Mutational analysis of a minibinder against UPF0250 protein COSY_0496

Target, COSY_0496 from Vesicomyosocius okutanii subsp. Calyptogena okutanii: MITVNSTSETLFNFPCDYSIKIFGKNCEKFQNTICTIVERHTHKLNPNKITKKHSSKGNYVSFSIRIIANSRIQLDSINQDLKNCNLVSYVL

Starting binder, 78 residues: SLLRQLLSMLEEAFPDNKKIQKIVKKYKKRSADENKNISNLLSEVFQVIKNDKKFAKEFKKIFKKLGMPKLIYFYFDQ

Predicted starting complex, target first:
Amino acid sequence: MITVNSTSETLFNFPCDYSIKIFGKNCEKFQNTICTIVERHTHKLNPNKITKKHSSKGNYVSFSIRIIANSRIQLDSINQDLKNCNLVSYVL
Amino acid sequence: SLLRQLLSMLEEAFPDNKKIQKIVKKYKKRSADENKNISNLLSEVFQVIKNDKKFAKEFKKIFKKLGMPKLIYFYFDQ
């Protein structure tokens, strides 16, 4: 049964597929740094679940990291650690 | 939800742009994988507006209102 928090706009049924989108400047250490952060809170990431996109001139990148999320606490911890990373401009 | 906020803002900002309104309708039907849908929505809208200075300015305002002004750098790559 799906639980709705009043007229809540957010509902998770854990475990679930979750896509983390991370944006930042294009630099050599970016991928390893964000993968290390995410792996603190989940198992080793499968390279097939990581995609990278470059901005038109290549100065910026976005990464999509697909995980199986097990709890809201896990997701919040990942989000907080990514936001505290100085290489990261924004996290979806 | 952030997706619903974004769709509402796009609909309001570009009321006479038929391509953007069609994109908005398409994504209003989406319910799963919100972050992927947000990313795809932004990319589709950007492709419509990138060559029109007035529309690009409106698109940048949306990023600022949502508290994500650094996404401007990714899409516009100044």

The site lies mainly on the target's β-strands. Binder helix 3 meets target Y18, S19, K21 and L92, helix 5 covers target F23, Y60 and Y90, and binder D77 reaches the target's S55–N59 loop. All structures and outcomes here are model predictions, untested by experiment. Mutations are always in the binder, and each variant is built on and compared with the baseline, the best design so far.

Variant 1 combines N35→W, Y73→V and F74→W. N35 hydrogen-bonds to target Y18 and the backbone of S19 and L92, Y73 rests on target Y60, and F74 lies among target F23, H54, S55 and Y60–S62. Predicted binding is far weaker. The model cannot place the binder reliably, so contacts do not reveal which mutation is responsible.

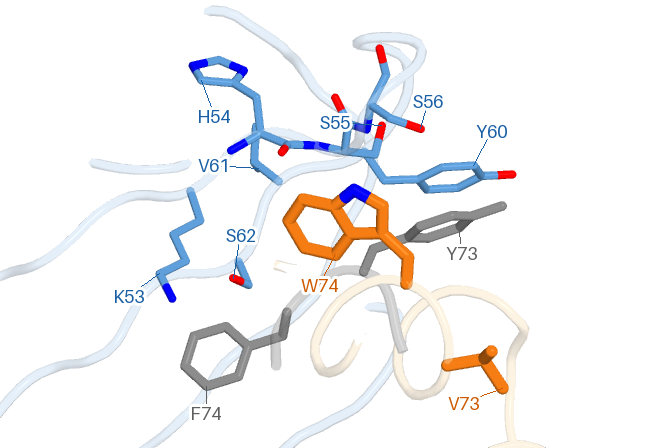
F74→W and Y73→V near target H54, Y60 and S62, with the old binder overlaid on the new pose (old side chains gray, new orange, target residues blue). Dashes in these pictures mark polar contacts in a single prediction; the discussion ignores those that don't recur across predictions.

Variant 2 carries S8→L, S43→D and Y73→N. Neither serine has a steady target partner, while Y73 touches target Y60. The modelled interaction gets stronger, and all three mutations enter the baseline. D43 forms salt bridges with target K21 and K53, N73 keeps the Y60 contact, and L8 stays off the interface. Pairing a carboxylate with two lysines is the likeliest benefit, though it is not isolated.

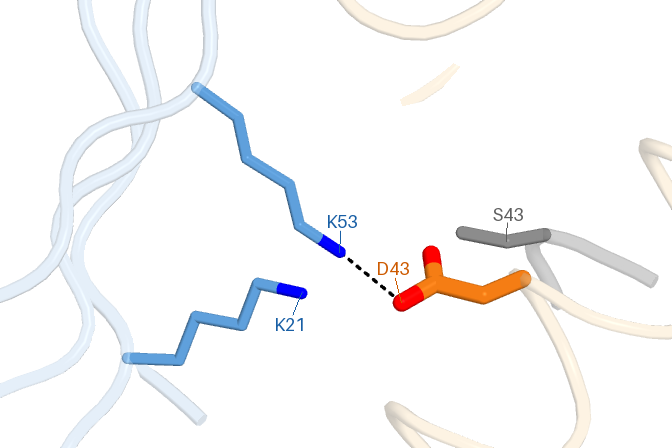
S43→D with target K21 and K53.

Variant 3 makes Q78→L at the last residue, whose backbone hydrogen-bonds to target Y60. This is predicted to impair binding. L78 only grazes Y60, and binder D77 and F74 lose contact with target Y60 and K53, respectively, suggesting that the binder's end sits less snugly.

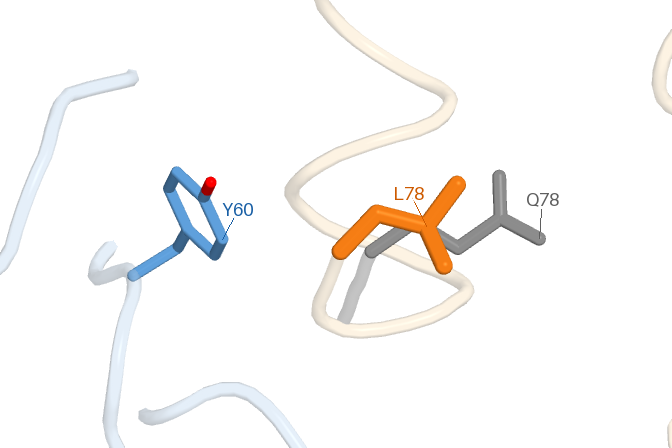
Q78→L with target Y60.

Variant 4 introduces F74→Y, where the ring contacts target F23, K53–S55 and Y60–S62. Predicted binding is stronger, and the baseline adopts Y74. The tyrosine stays against F23 and Y60–S62 and adds a hydrogen bond to S62. It probably suits a patch offering both aromatic surface and a polar partner.

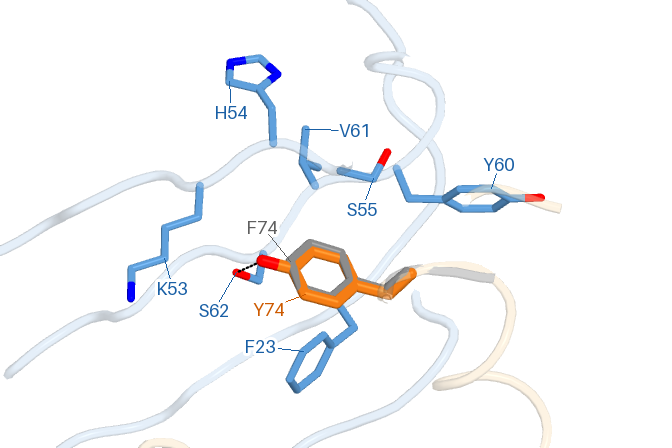
F74→Y among target F23, Y60, V61 and S62.

Variant 5 makes D33→F at a loop residue with no steady target contact in this baseline. Predicted binding is essentially unchanged, and the mutation is not kept. F33 reaches target T10, a contact that apparently adds little.

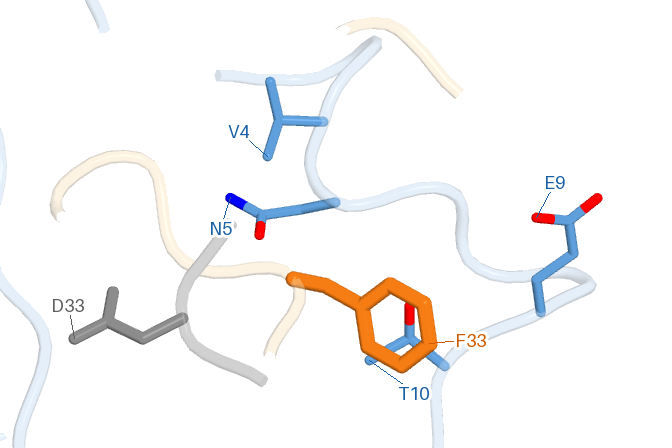
D33→F near target E9 and T10, with the old binder overlaid on the new pose.

Variant 6 combines R30→M, S31→P, D33→F and K36→Q, all at positions lacking steady target partners. The set is predicted to be harmless but no help, so the baseline stands. F33 lies against target T10, L11 and F12, and Q36 hydrogen-bonds to target S19. Why these contacts bring no gain is unclear.

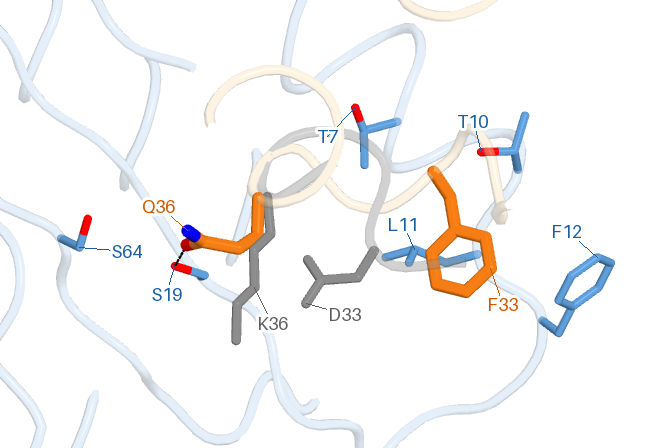
D33→F and K36→Q near target T10, F12 and S19, with the old binder overlaid on the new pose.

Variant 7 carries Q5→L, E34→S, L71→A and N73→Y. Q5 has no steady partner, E34 brushes target S6, L71 sits against target F23 and Y90, and N73 meets target Y60. By the model, this design is far less likely to bind, and no reliable pose emerges. Trimming the leucine from two aromatic rings is a plausible cause, although the other mutations may contribute.

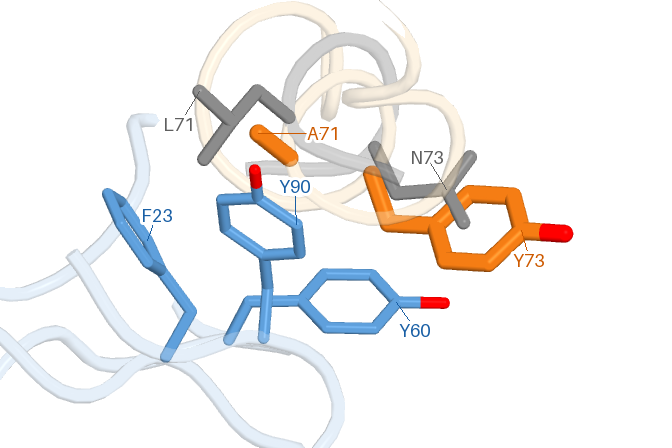
L71→A and N73→Y with target F23, Y60 and Y90.

Variant 8 makes Y74→S, replacing the residue that contacts target F23 and Y60–S62. The modelled interaction gets much weaker, with no dependable pose. Serine retains a hydroxyl but lacks the ring's bulk and reach, which implies that the ring anchors the interface.

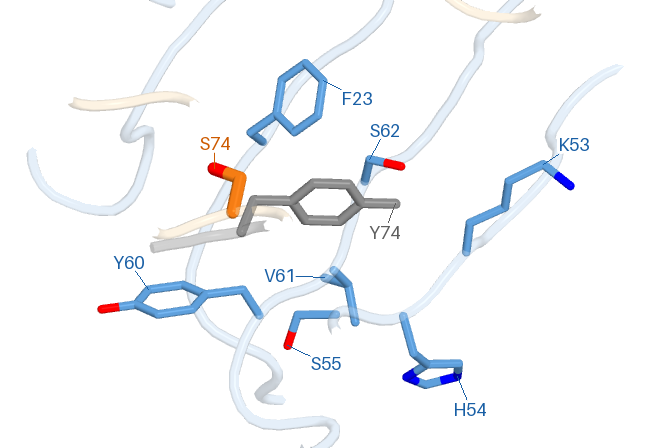
Y74→S among target F23, Y60, V61 and S62.

Variant 9 combines S1→H, E34→N, N35→V and Q78→W. S1, E34 and Q78 skim target E9, S6 and Y60, respectively, while N35 bonds to target Y18 and touches L92. Predicted binding stays about level, and the baseline is retained. V35 lies against target S19 and L92, and the W78 backbone bonds to target K57. These gains may offset losses that include the salt bridge from binder D43 to target K21.

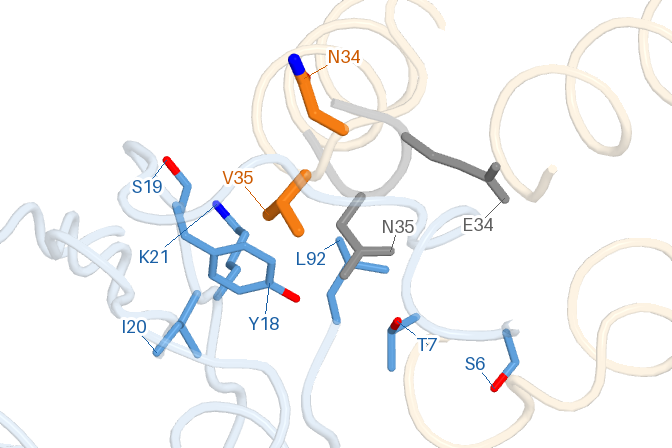
N35→V and E34→N near target S6, Y18, S19 and L92.

Variant 10 carries R30→M, D33→F, K36→Q and L41→I, none replacing a steady target contact. Together they are predicted to improve binding, and all four join the baseline. The pose shifts, F33 settles against target T10, F12 and Y18, and binder N35 regains its bonds to the backbone of target S19 and L92. Q36 only grazes S19, while M30 and I41 have no steady partners. Aromatic packing may explain the gain, yet D33→F alone is neutral. The difference from variant 6 suggests that adding I41, keeping S31, or both help position the binder's loop.

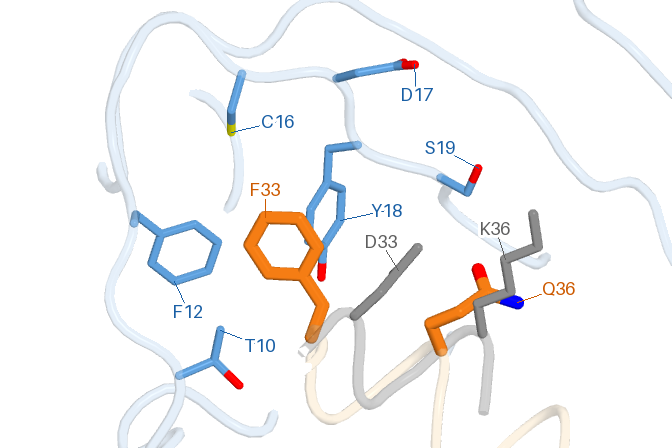
D33→F and K36→Q with target T10, F12, Y18 and S19.

Variant 11 makes R4→V in helix 1, where the arginine lightly touches target E9. The mutation is predicted to be harmful. The valine finds no partner, the pose shifts, and binder F33 leaves target T10, F12 and Y18. The arginine may help orient the binder through attraction to E9.

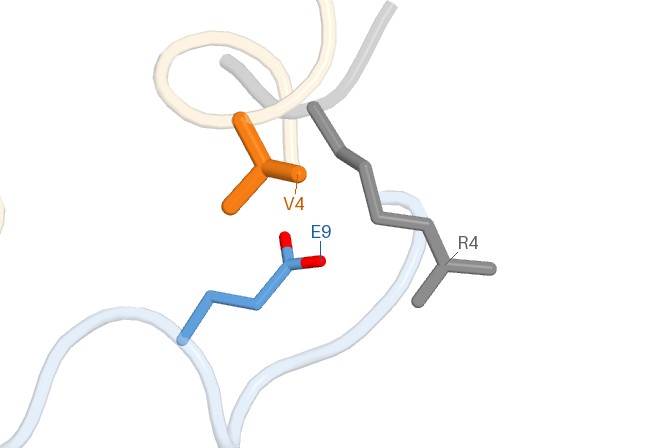
R4→V with target E9.

Variant 12 combines L71→I, Y74→S and D77→S. L71 contacts target F23 and Y90, Y74 contacts target F23 and Y60–S62, and D77 hydrogen-bonds along the target's S55–N59 loop. Predicted binding is far weaker, and the binder's placement becomes uncertain. Y74→S does this alone, so the other two mutations cannot be judged.

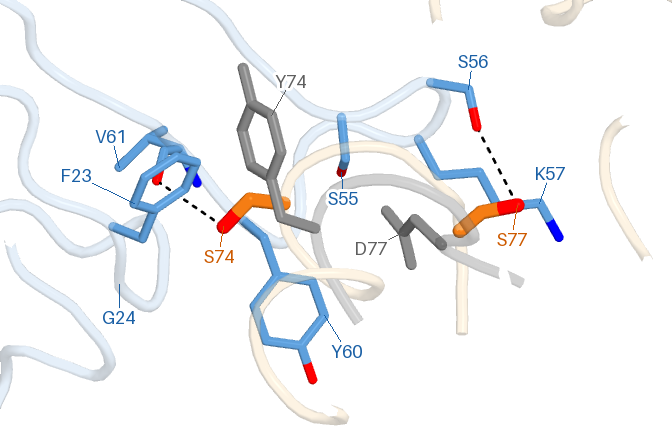
D77→S and Y74→S near target F23, S55, K57 and Y60.

Variant 13 carries E34→D, N35→I and D77→N. E34 brushes target N5, E9 and T10, N35 bonds to target Y18, S19 and L92, and D77 holds the target's S55–N59 loop. The modelled interaction weakens sharply. In a shifted pose, D34 and I35 make only glancing contacts, and N77 engages just target S56 and K57. Erosion of both hydrogen-bond networks is the likely reason, but their shares cannot be separated.

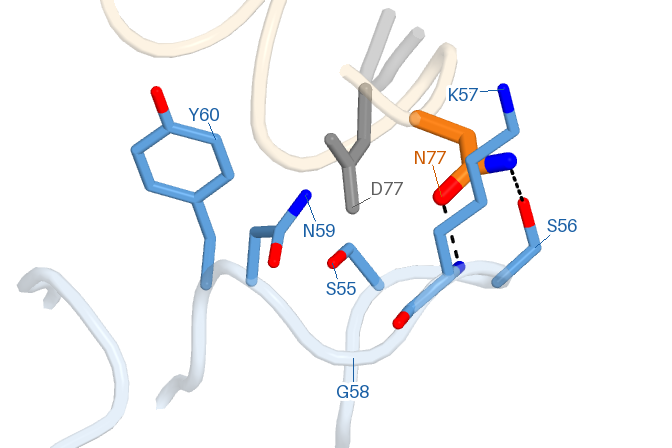
D77→N beside target S55–Y60.

Variant 14 combines F33→A, L71→W and Q78→D. F33 rests on target T10, F12 and Y18, L71 on target F23 and Y90, and Q78 grazes target K57. The set is predicted to impair binding severely. A33 scarcely reaches F12, W71 extends its contacts to target L92, and the D78 backbone bonds to K57. The pose shifts, and binder Y74 loses its bond to target S62. Lost packing at position 33 and excess bulk at 71 could both contribute.

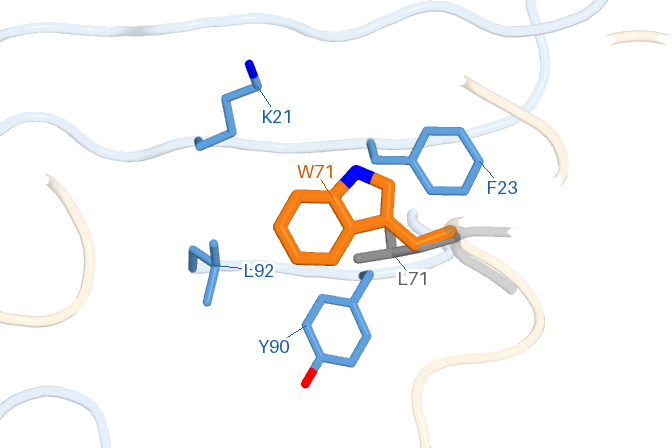
L71→W with target K21, F23, Y90 and L92.

Variant 15 carries L3→F, M9→A, D16→N and F63→L, at positions without steady target contacts. Predicted binding is probably weaker. The new residues also stay off the target, but the pose moves and binder F33 loses its partners. Altered packing within the binder may be responsible.

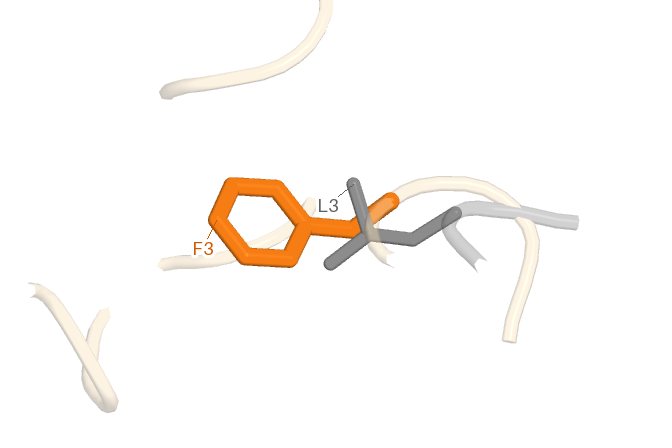
L3→F, with no target residue near enough to be drawn.

Variant 16 combines F33→E, E34→S, N73→F and Y74→F. F33 occupies the target's T10/F12/Y18 patch, E34 skims target N5, E9 and T10, N73 meets target Y60, and Y74 bonds to target S62. The model makes this design much less likely to bind. Both new rings contact the target, but the S62 bond is gone, and E33 and S34 have no steady partners. A carboxylate probably suits the aromatic patch poorly, compounding the reversal of variant 4.

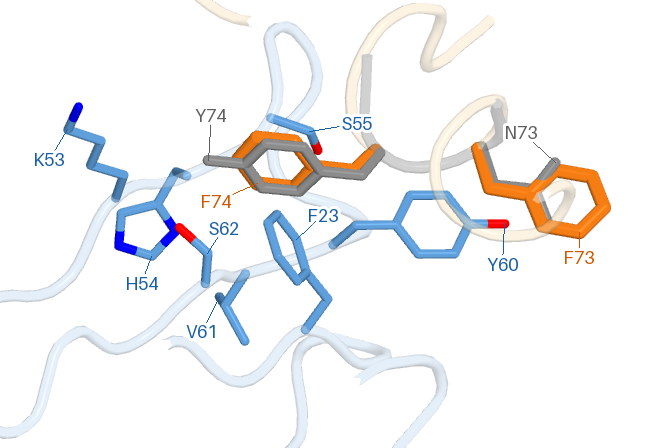
Y74→F and N73→F with target F23, Y60 and S62.

Variant 17 carries F33→K, E34→D and L71→W. F33 and E34 have the partners just described, and L71 lies on target F23 and Y90. Predicted binding falls steeply. K33 keeps only target T10, W71 again reaches target L92, and the shifted binder loses N35's bonds to the target backbone and D43's salt bridge. As in variant 14, loss of the ring at 33 is confounded with added bulk at 71.

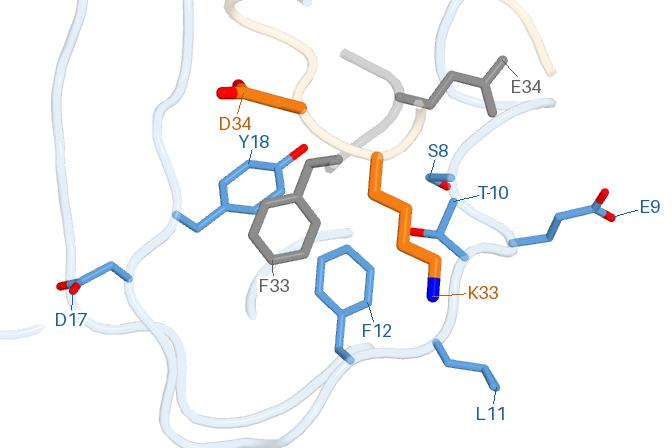
F33→K and E34→D near target E9, T10, F12 and Y18.

Variant 18 combines F33→E, D43→S, E58→L and N73→Y. F33 covers target T10, F12 and Y18, D43 pairs with target K21, E58 has no steady partner, and N73 touches target Y60. The modelled interaction is far weaker. Y73 keeps the Y60 contact, but E33 merely brushes target D17–S19, and K21 loses both the salt bridge and its bond to binder S39. Both sets of losses plausibly matter.

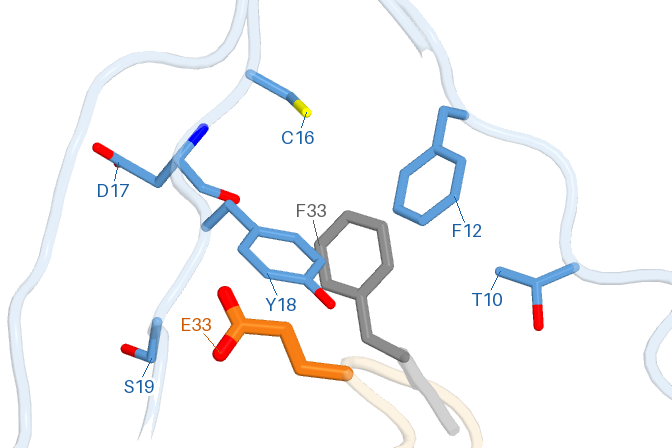
F33→E near target T10, F12, D17 and Y18.

The best design overall is variant 10, with far stronger predicted binding than the start. It carries S8→L, R30→M, D33→F, K36→Q, L41→I, S43→D, Y73→N and F74→Y, and its interface is modelled with confidence.

Final binder: SLLRQLLLMLEEAFPDNKKIQKIVKKYKKMSAFENQNISNILDEVFQVIKNDKKFAKEFKKIFKKLGMPKLINYYFDQ

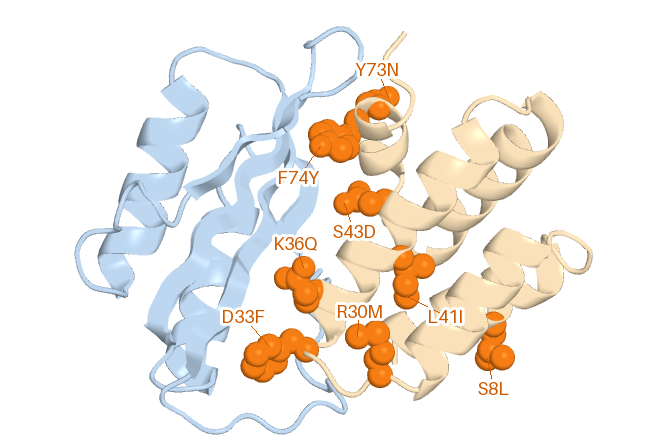
The final complex, with the target pale blue, the binder pale orange and side chains that differ from the start as orange spheres.

The predictions favor an aromatic ring at binder position 74, preferably tyrosine, which covers target F23 and Y60 and bonds to S62. Less directly, since the evidence comes from combined mutations, they favor leucine at 71 against target F23 and Y90, and a well-positioned phenylalanine at 33 against target T10, F12 and Y18. The favored polar residues are aspartate at 77 for the target's S55–N59 loop, aspartate at 43 and serine at 39 for target K21, and asparagine at 35 for target Y18 and nearby backbone, though valine there is tolerated in one combination.

The predictions argue against serine at 74, leucine at 78 and valine at 4, and more tentatively against alanine or tryptophan at 71 and small or charged replacements for F33. Mutations away from the interface also call for care, because they can shift the modelled pose.